# A nanobody against a YbaB/EbfC family protein

The target was a YbaB/EbfC family nucleoid-associated protein from an unclassified Crossiella.

Target sequence: MSNPFQQEIDELLAGYQEQRAKLGDIQRALAQVRATATAGGHSVEVTVGAHGDILELAFPSGAYRRMAPSELAAVLLETIDSAKAKAATEVAELLAPFTAGQEDMLAAFRTEGVAAFVPEQPPMPDAVRHYLKHGTPTGEDRRA

Starting nanobody, numbered sequentially along the chain: EVQLVESGGGLVQAGGSLRLSCVASGITLSTYLNAWYRQPPGNERDWVATIVRDVPLYADSVKGRFTVSRDNAKNTLYLQMNSLEPEDTATYYCWDSEHKIWGQGTLVTVSS

Modelled complex:
Amino acid sequence: MSNPFQQEIDELLAGYQEQRAKLGDIQRALAQVRATATAGGHSVEVTVGAHGDILELAFPSGAYRRMAPSELAAVLLETIDSAKAKAATEVAELLAPFTAGQEDMLAAFRTEGVAAFVPEQPPMPDAVRHYLKHGTPTGEDRRA
Amino acid sequence: EVQLVESGGGLVQAGGSLRLSCVASGITLSTYLNAWYRQPPGNERDWVATIVRDVPLYADSVKGRFTVSRDNAKNTLYLQMNSLEPEDTATYYCWDSEHKIWGQGTLVTVSS
């Protein structure tokens, strides 16, 4: 004869462990995402991971040496954006089967990555959050 | 031309095993997201498994029974199906994410 509370507790723990295992599998698959974009003439090559993070930046052909700084900066930004778009597409396709009927989770994962599945930091005042995000007029940004 | 062709389907008794193959031409599977889907008779296409480079993901209904893998030398995606159940009866399709193409499908029938 078991306590009805004990059975319900056991079921909740099993459900929790199953969800943790699914998250782990997804995290392992996301770690394999590497999307590469290349600018014309192989002047710039950018590889981006699942979270939009830049993993590699290369100048395969040496063509950058004949570019003005402003021209090179524009090509870099464009190539980075292209790589991020490719990575986002691969992530969306990877996640789509797991998020049927869970659109809130998919949206959160796209913007926050795996952090969406763990508790956030304790709440902080809006003024502090605004300062960290936008800085003072003197421009102190989030530290890398 | 880019093509995906599935094979290996057939009639099998419950508890049996089958291995499906999906041969690609015109693309290299080793760097792309590839997947298996299935369409049961009279129903919509359901996701079965995905492989991202070397890491597999599975639908709950097949996890532990099915294994997705890829052979780069043969440019072939595989689905090993063990402990088959009548509910696994479906036409199985392979999918290539980069080219957005489906294969023609291979029928798997599991009898009780």

All structures and outcomes here were computed by a predictive model, and none was measured in an experiment.

## CDR2 and the target's D25 to R34 stretch

Round 1 tested V55F, which made essentially no difference to predicted binding. In the nanobody's CDR2, V55 had rested against R28, A29 and Q32 on a target helix. The phenylalanine kept R28 and A29 and reached D25 instead of Q32, while the hydrogen bond from binder S97 to target E93 disappeared. The larger side chain seemed to shift the contact without improving it, so the starting design remained the current lead.

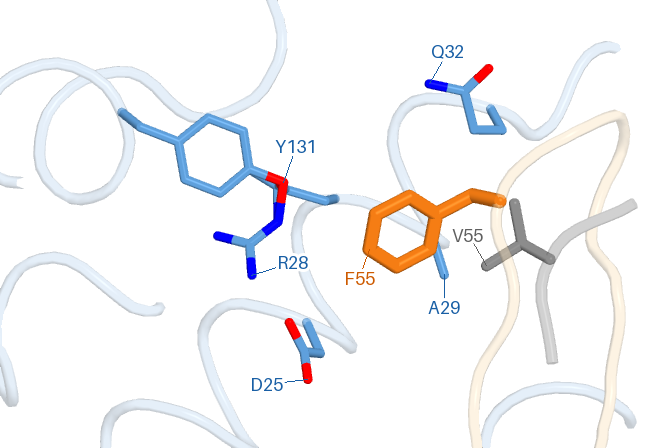
V55F beside target D25, R28, A29, Q32 and Y131, with the old side chain in gray, the new one in orange and target residues in blue. Dashes in these pictures mark polar contacts in a single prediction; the discussion ignores those that don't recur across predictions.

In round 2, V52H also left the prediction about level and was not kept. V52, another CDR2 residue, had bridged two target helices by touching Q32 and L94. Histidine retained both, added packing on target V33 and E90, and hydrogen-bonded to E90 and the A29 backbone. Binder R53 also gained a salt bridge to E90 and a hydrogen bond to the R34 backbone. However, binder L57 came away from A29 and L94, and that lost packing may have offset the new polar contacts.

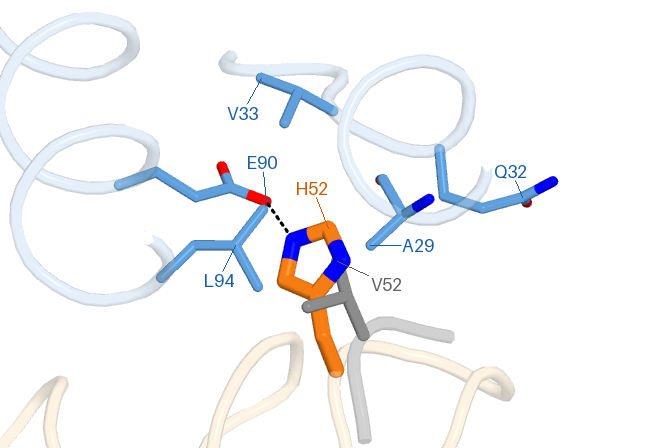
V52H among target A29, Q32, V33, E90 and L94.

Round 3 tried V52I, a predicted gain. With one more carbon than valine, isoleucine held on to target Q32 and L94 and extended to A29 and V33. Binder Y32 gained a hydrogen bond to the backbone of target R34, and binder D60 no longer sat near the like-charged E18, although binder L33 and L57 both lost their packing on L94. Isoleucine probably filled this largely nonpolar spot more completely, and the variant became the current lead.

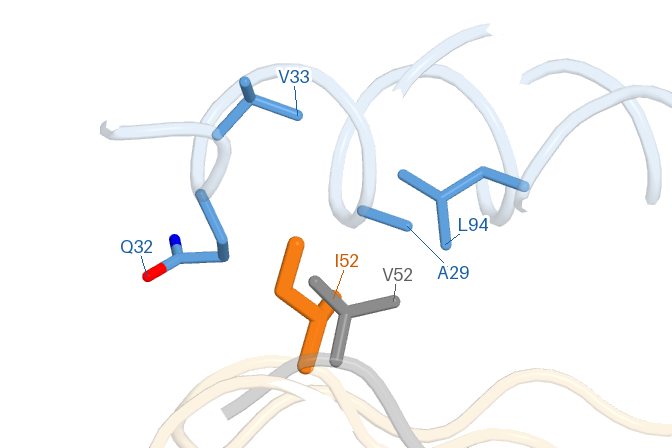
V52I among target A29, Q32, V33 and L94.

L57Y, in round 4, was strongly disfavored by the calculation. In the current lead, this CDR2 leucine lay against target D25, I26, A29 and F98, a mostly hydrophobic patch. With tyrosine, the model could not place the nanobody reliably, so there were no new contacts to interpret. A long, rigid ring may fit poorly here, but that was only an inference from the leucine's surroundings.

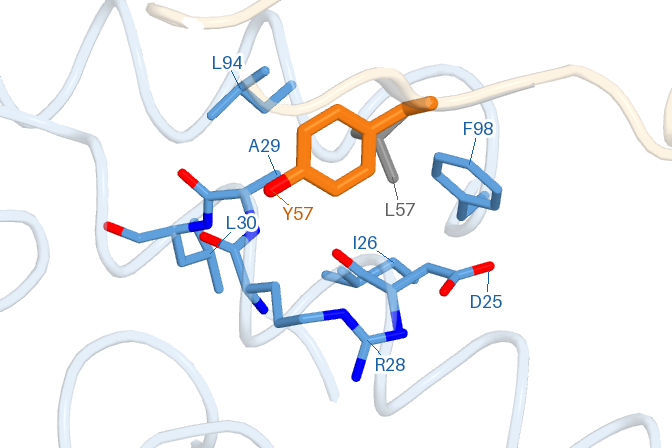
L57Y laid onto the earlier design's pose, with target D25, I26, R28, A29, L30, L94 and F98.

Round 5 introduced R53H, and the nanobody became much less likely to bind, by the model. R53 in CDR2 had packed against target Q32 and hydrogen-bonded to it, despite lying near the positive R34. Histidine bonded to the Q32 backbone and packed on R34 instead, while binder Y32 and L33 picked up contacts with target V33 and L94, respectively. Arginine's long reach along Q32 may have mattered, though these contacts did not explain so large a loss.

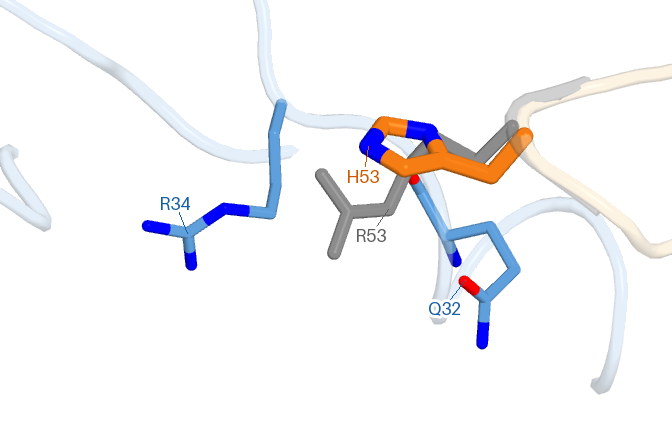
R53H with target Q32 and R34, the old binder laid onto the new pose.

In round 6, L57F brought a large predicted loss. The leucine's fit against target D25, I26, A29 and F98 again gave way to a complex with no dependable arrangement. Since phenylalanine lacks tyrosine's hydroxyl, that polar group alone could not account for the result in round 4. The current lead still carried only V52I.

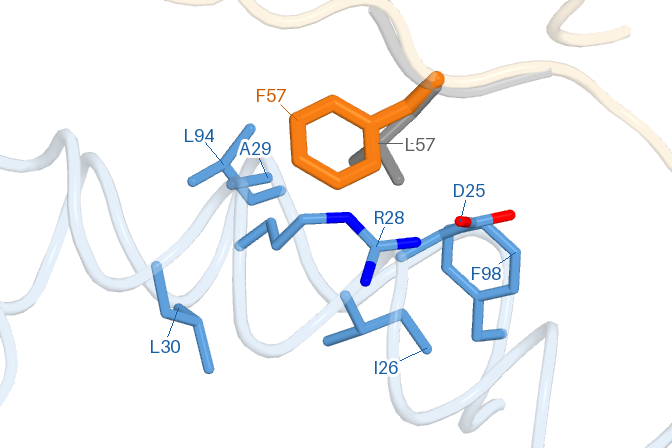
L57F laid onto the earlier design's pose, with target D25, I26, R28, A29, L30, L94 and F98.

## CDR3 and CDR1 opposite E90, E93 and L94

Round 7 tested S97I, which was expected neither to help nor to hurt. The CDR3 serine had hydrogen-bonded to target E93. Isoleucine packed against that glutamate instead, and binder L33 gained a contact with E90. The hydrogen bond appeared to be replaceable, but the exchange offered no advantage and serine stayed.

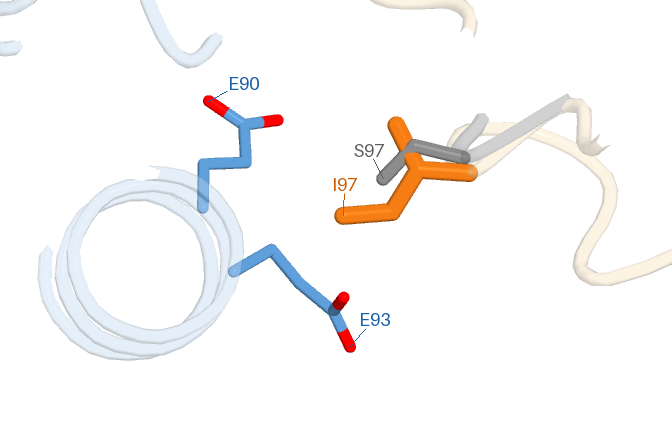
S97I with target E90 and E93, the old binder laid onto the new pose.

S97D, in round 8, was expected to hurt. It replaced the hydrogen bond to target E93 with a negative charge close to both E90 and E93, and binder I52 lost its packing on L94. Repulsion between carboxylates was the likeliest reason, given that an uncharged replacement had been tolerated.

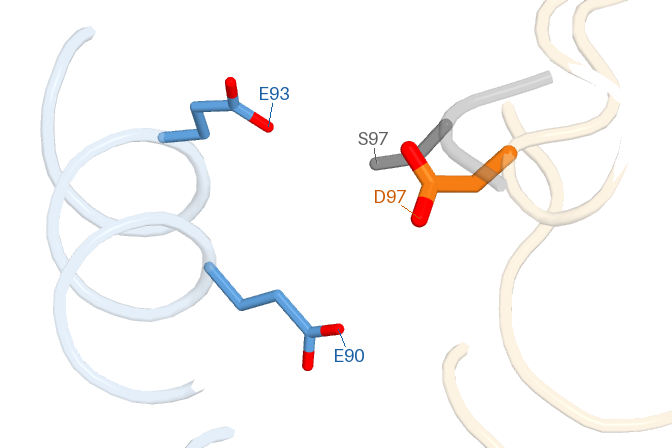
S97D beside target E90 and E93.

In round 9, L33F was favored by the calculation. In the current lead, this CDR1 leucine only grazed target E93 and L94, whereas phenylalanine packed against both and against E90. Glutamates have nonpolar carbons below their charged tips, and a flat ring can lie across those as well as a neighboring leucine. The ring probably filled space that had been left open, and V52I+L33F became the current lead.

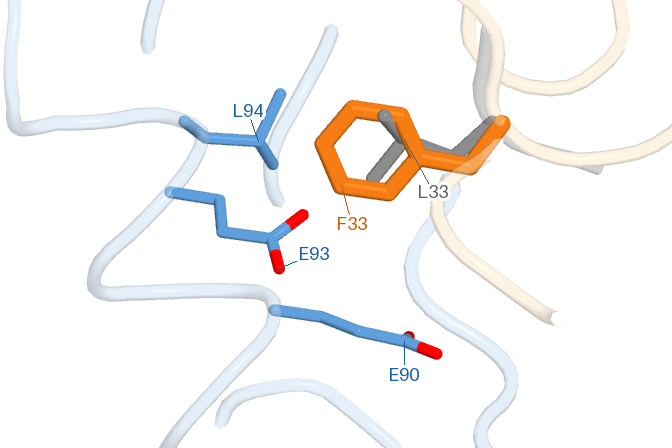
L33F with target E90, E93 and L94, the old binder laid onto the new pose.

## The I26 and A29 patch and the acidic helix

Round 10 returned to L57Y, now alongside F33, and the result was a large predicted loss. In this background, binder L57 packed on target D25, I26 and A29. The tyrosine variant once more had no trustworthy placement, so better packing in CDR1 had not made it acceptable.

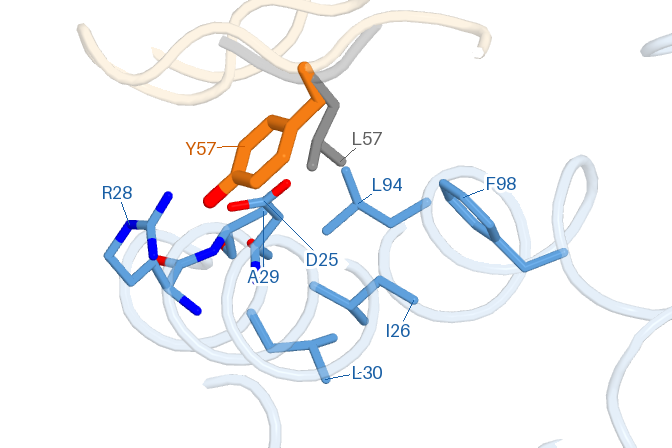
L57Y laid onto the earlier design's pose, with target D25, I26, R28, A29, L30, L94 and F98.

L57S followed in round 11 and was expected to hurt badly. Serine is small and polar, with little surface to offer target D25, I26 and A29 in place of the leucine, and the model settled on no convincing complex. Excess bulk therefore could not be the whole story at this position. The patch seemed to need filling, and by a side chain of suitable shape.

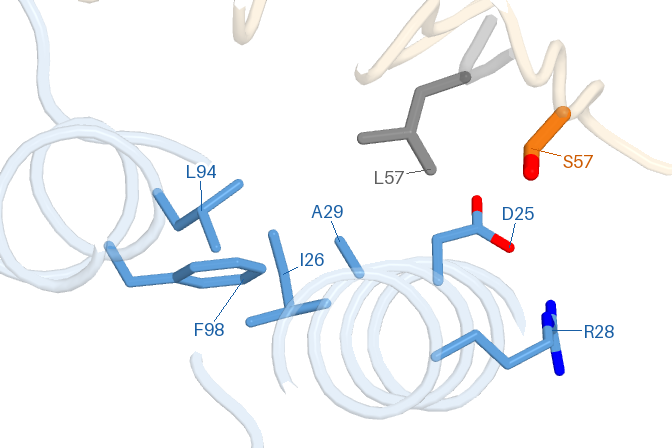
L57S near target D25, I26, R28, A29, L94 and F98.

Round 12 tested F33R, which left the design less likely to bind, by the model. Arginine formed salt bridges with target E90 and E93, but the ring's packing on those residues and L94 was gone, as was the hydrogen bond from binder S97 to E93. Salt bridges near solvent often gain little, because the charges must shed water to pair. Here they apparently did not make up for the lost nonpolar contact, and phenylalanine stayed.

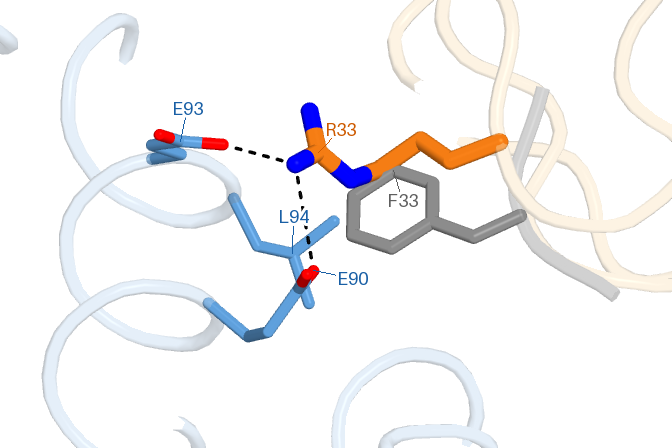
F33R beside target E90, E93 and L94.

In round 13, L57F was tried on the current lead and was heavily disfavored by the calculation. As in round 6, no reliable binding geometry emerged to replace the leucine's contacts with target D25, I26 and A29. Hydrophobicity alone was evidently not enough in either background.

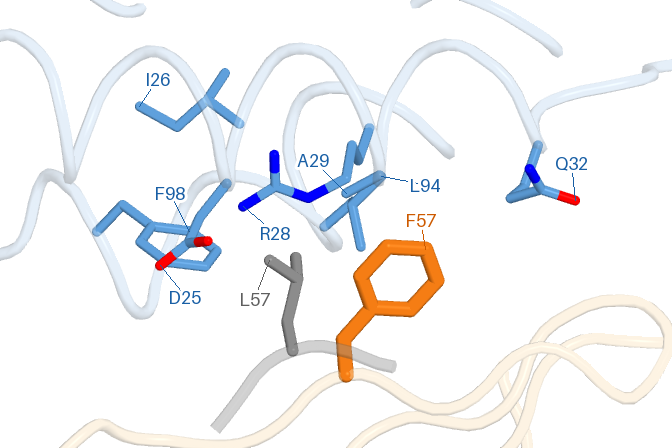
L57F near target D25, I26, R28, A29, Q32, L94 and F98.

## The edge of CDR3 and the contacts on both helices

I101L, in round 14, was neutral in the calculation. Neither isoleucine nor leucine at this CDR3 position touched the target consistently. A conservative swap away from the interface had little to act on, and it was not carried forward.

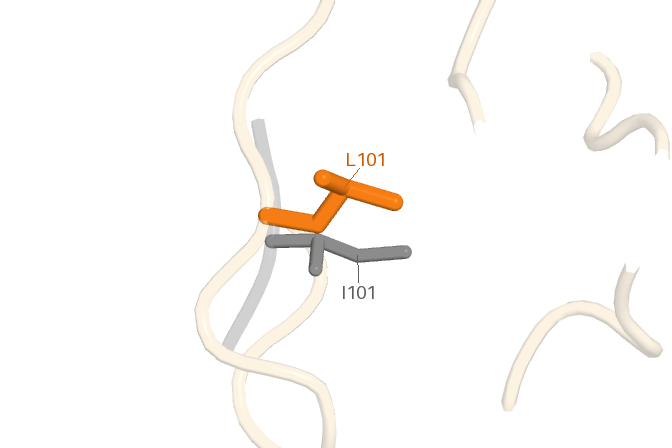
I101L, with no target residue close enough to be drawn.

Round 15 tested L57R, and the predicted loss was severe. Arginine might in principle have paired with target D25, but the model found no credible docking for it. The mutation also put a charge where leucine had covered I26 and A29. With aromatic, small polar and charged replacements all faring poorly, leucine's compact, branched hydrocarbon shape looked like the important feature.

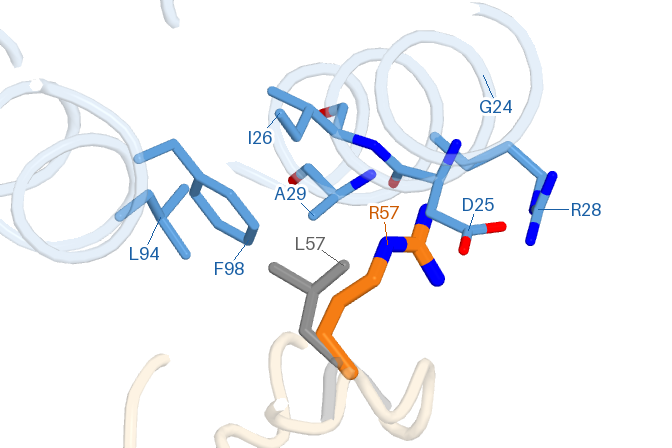
L57R laid onto the earlier design's pose, with target G24, D25, I26, R28, A29, L94 and F98.

In round 16, F33P made the nanobody far less likely to bind, by the model. Proline still touched target E90 and L94 but no longer E93, on which binder S97 now packed. The changes spread to neighbors: binder Y32 lost its hydrogen bonds to E90 and the R34 backbone, and binder R53 lost its bond to target Q32. Proline restricts the backbone and lacks an amide hydrogen, so it may have distorted CDR1 as well as covering less surface.

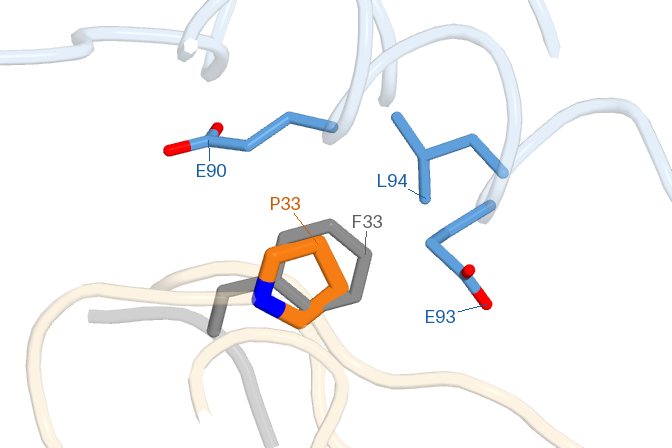
F33P beside target E90, E93 and L94.

S97G, in round 17, produced no appreciable predicted change and was not kept. Glycine gave up the hydrogen bond and made only glancing contact with target E93, while binder W95 and K100 gained packing on that residue. The serine's hydrogen bond again looked dispensable, which supported charge as the explanation for S97D.

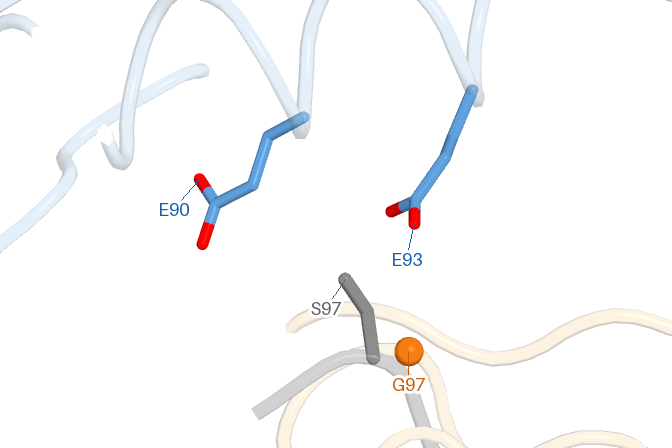
S97G beside target E90 and E93.

## What the target wants from a binder

The best design overall was V52I+L33F. The calculation favored it by a wide margin over the starting nanobody, although confidence in its modelled interface was only moderate.

Its sequence: EVQLVESGGGLVQAGGSLRLSCVASGITLSTYFNAWYRQPPGNERDWVATIIRDVPLYADSVKGRFTVSRDNAKNTLYLQMNSLEPEDTATYYCWDSEHKIWGQGTLVTVSS

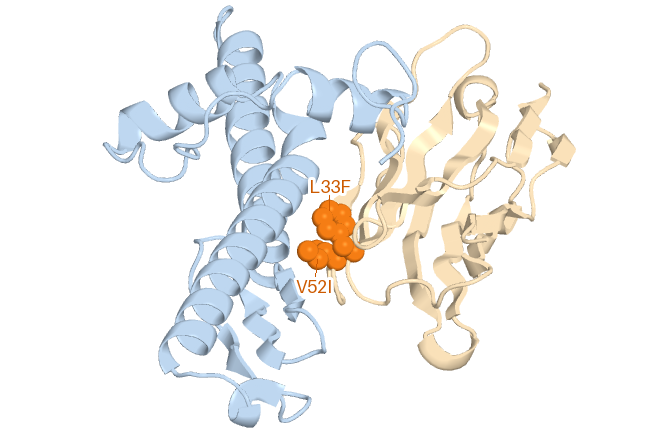
The whole final complex, with the target in pale blue, the binder in pale orange and the side chains that differ from the start as orange spheres.

The predictions favored well-fitted nonpolar side chains at three binder positions: isoleucine at 52 against target A29, Q32, V33 and L94; phenylalanine at 33 across E90, E93 and L94; and leucine at 57 on D25, I26 and A29. They also preferred arginine to histidine at 53, beside target Q32. Binder position 55 tolerated phenylalanine, 97 accepted isoleucine or glycine, and 101 accepted leucine, all without a predicted gain.

Other contacts completed the modelled interface but were never mutated, so their importance remained untested. Binder Y32 hydrogen-bonded to target E90 and the R34 backbone, W47 packed on target P97 and F98, and W95 packed on Y131. Binder D60, K63 and K100 formed salt bridges with target K22, D25 and E93, respectively.

The predictions argued against aromatic, small polar or positively charged replacements for binder L57, against proline at 33, and against a negative charge at 97 facing E90 and E93. They also disfavored trading the ring at 33 for salt bridges. Even on this acidic helix, the model preferred a side chain that covered the surface to one that matched its charge.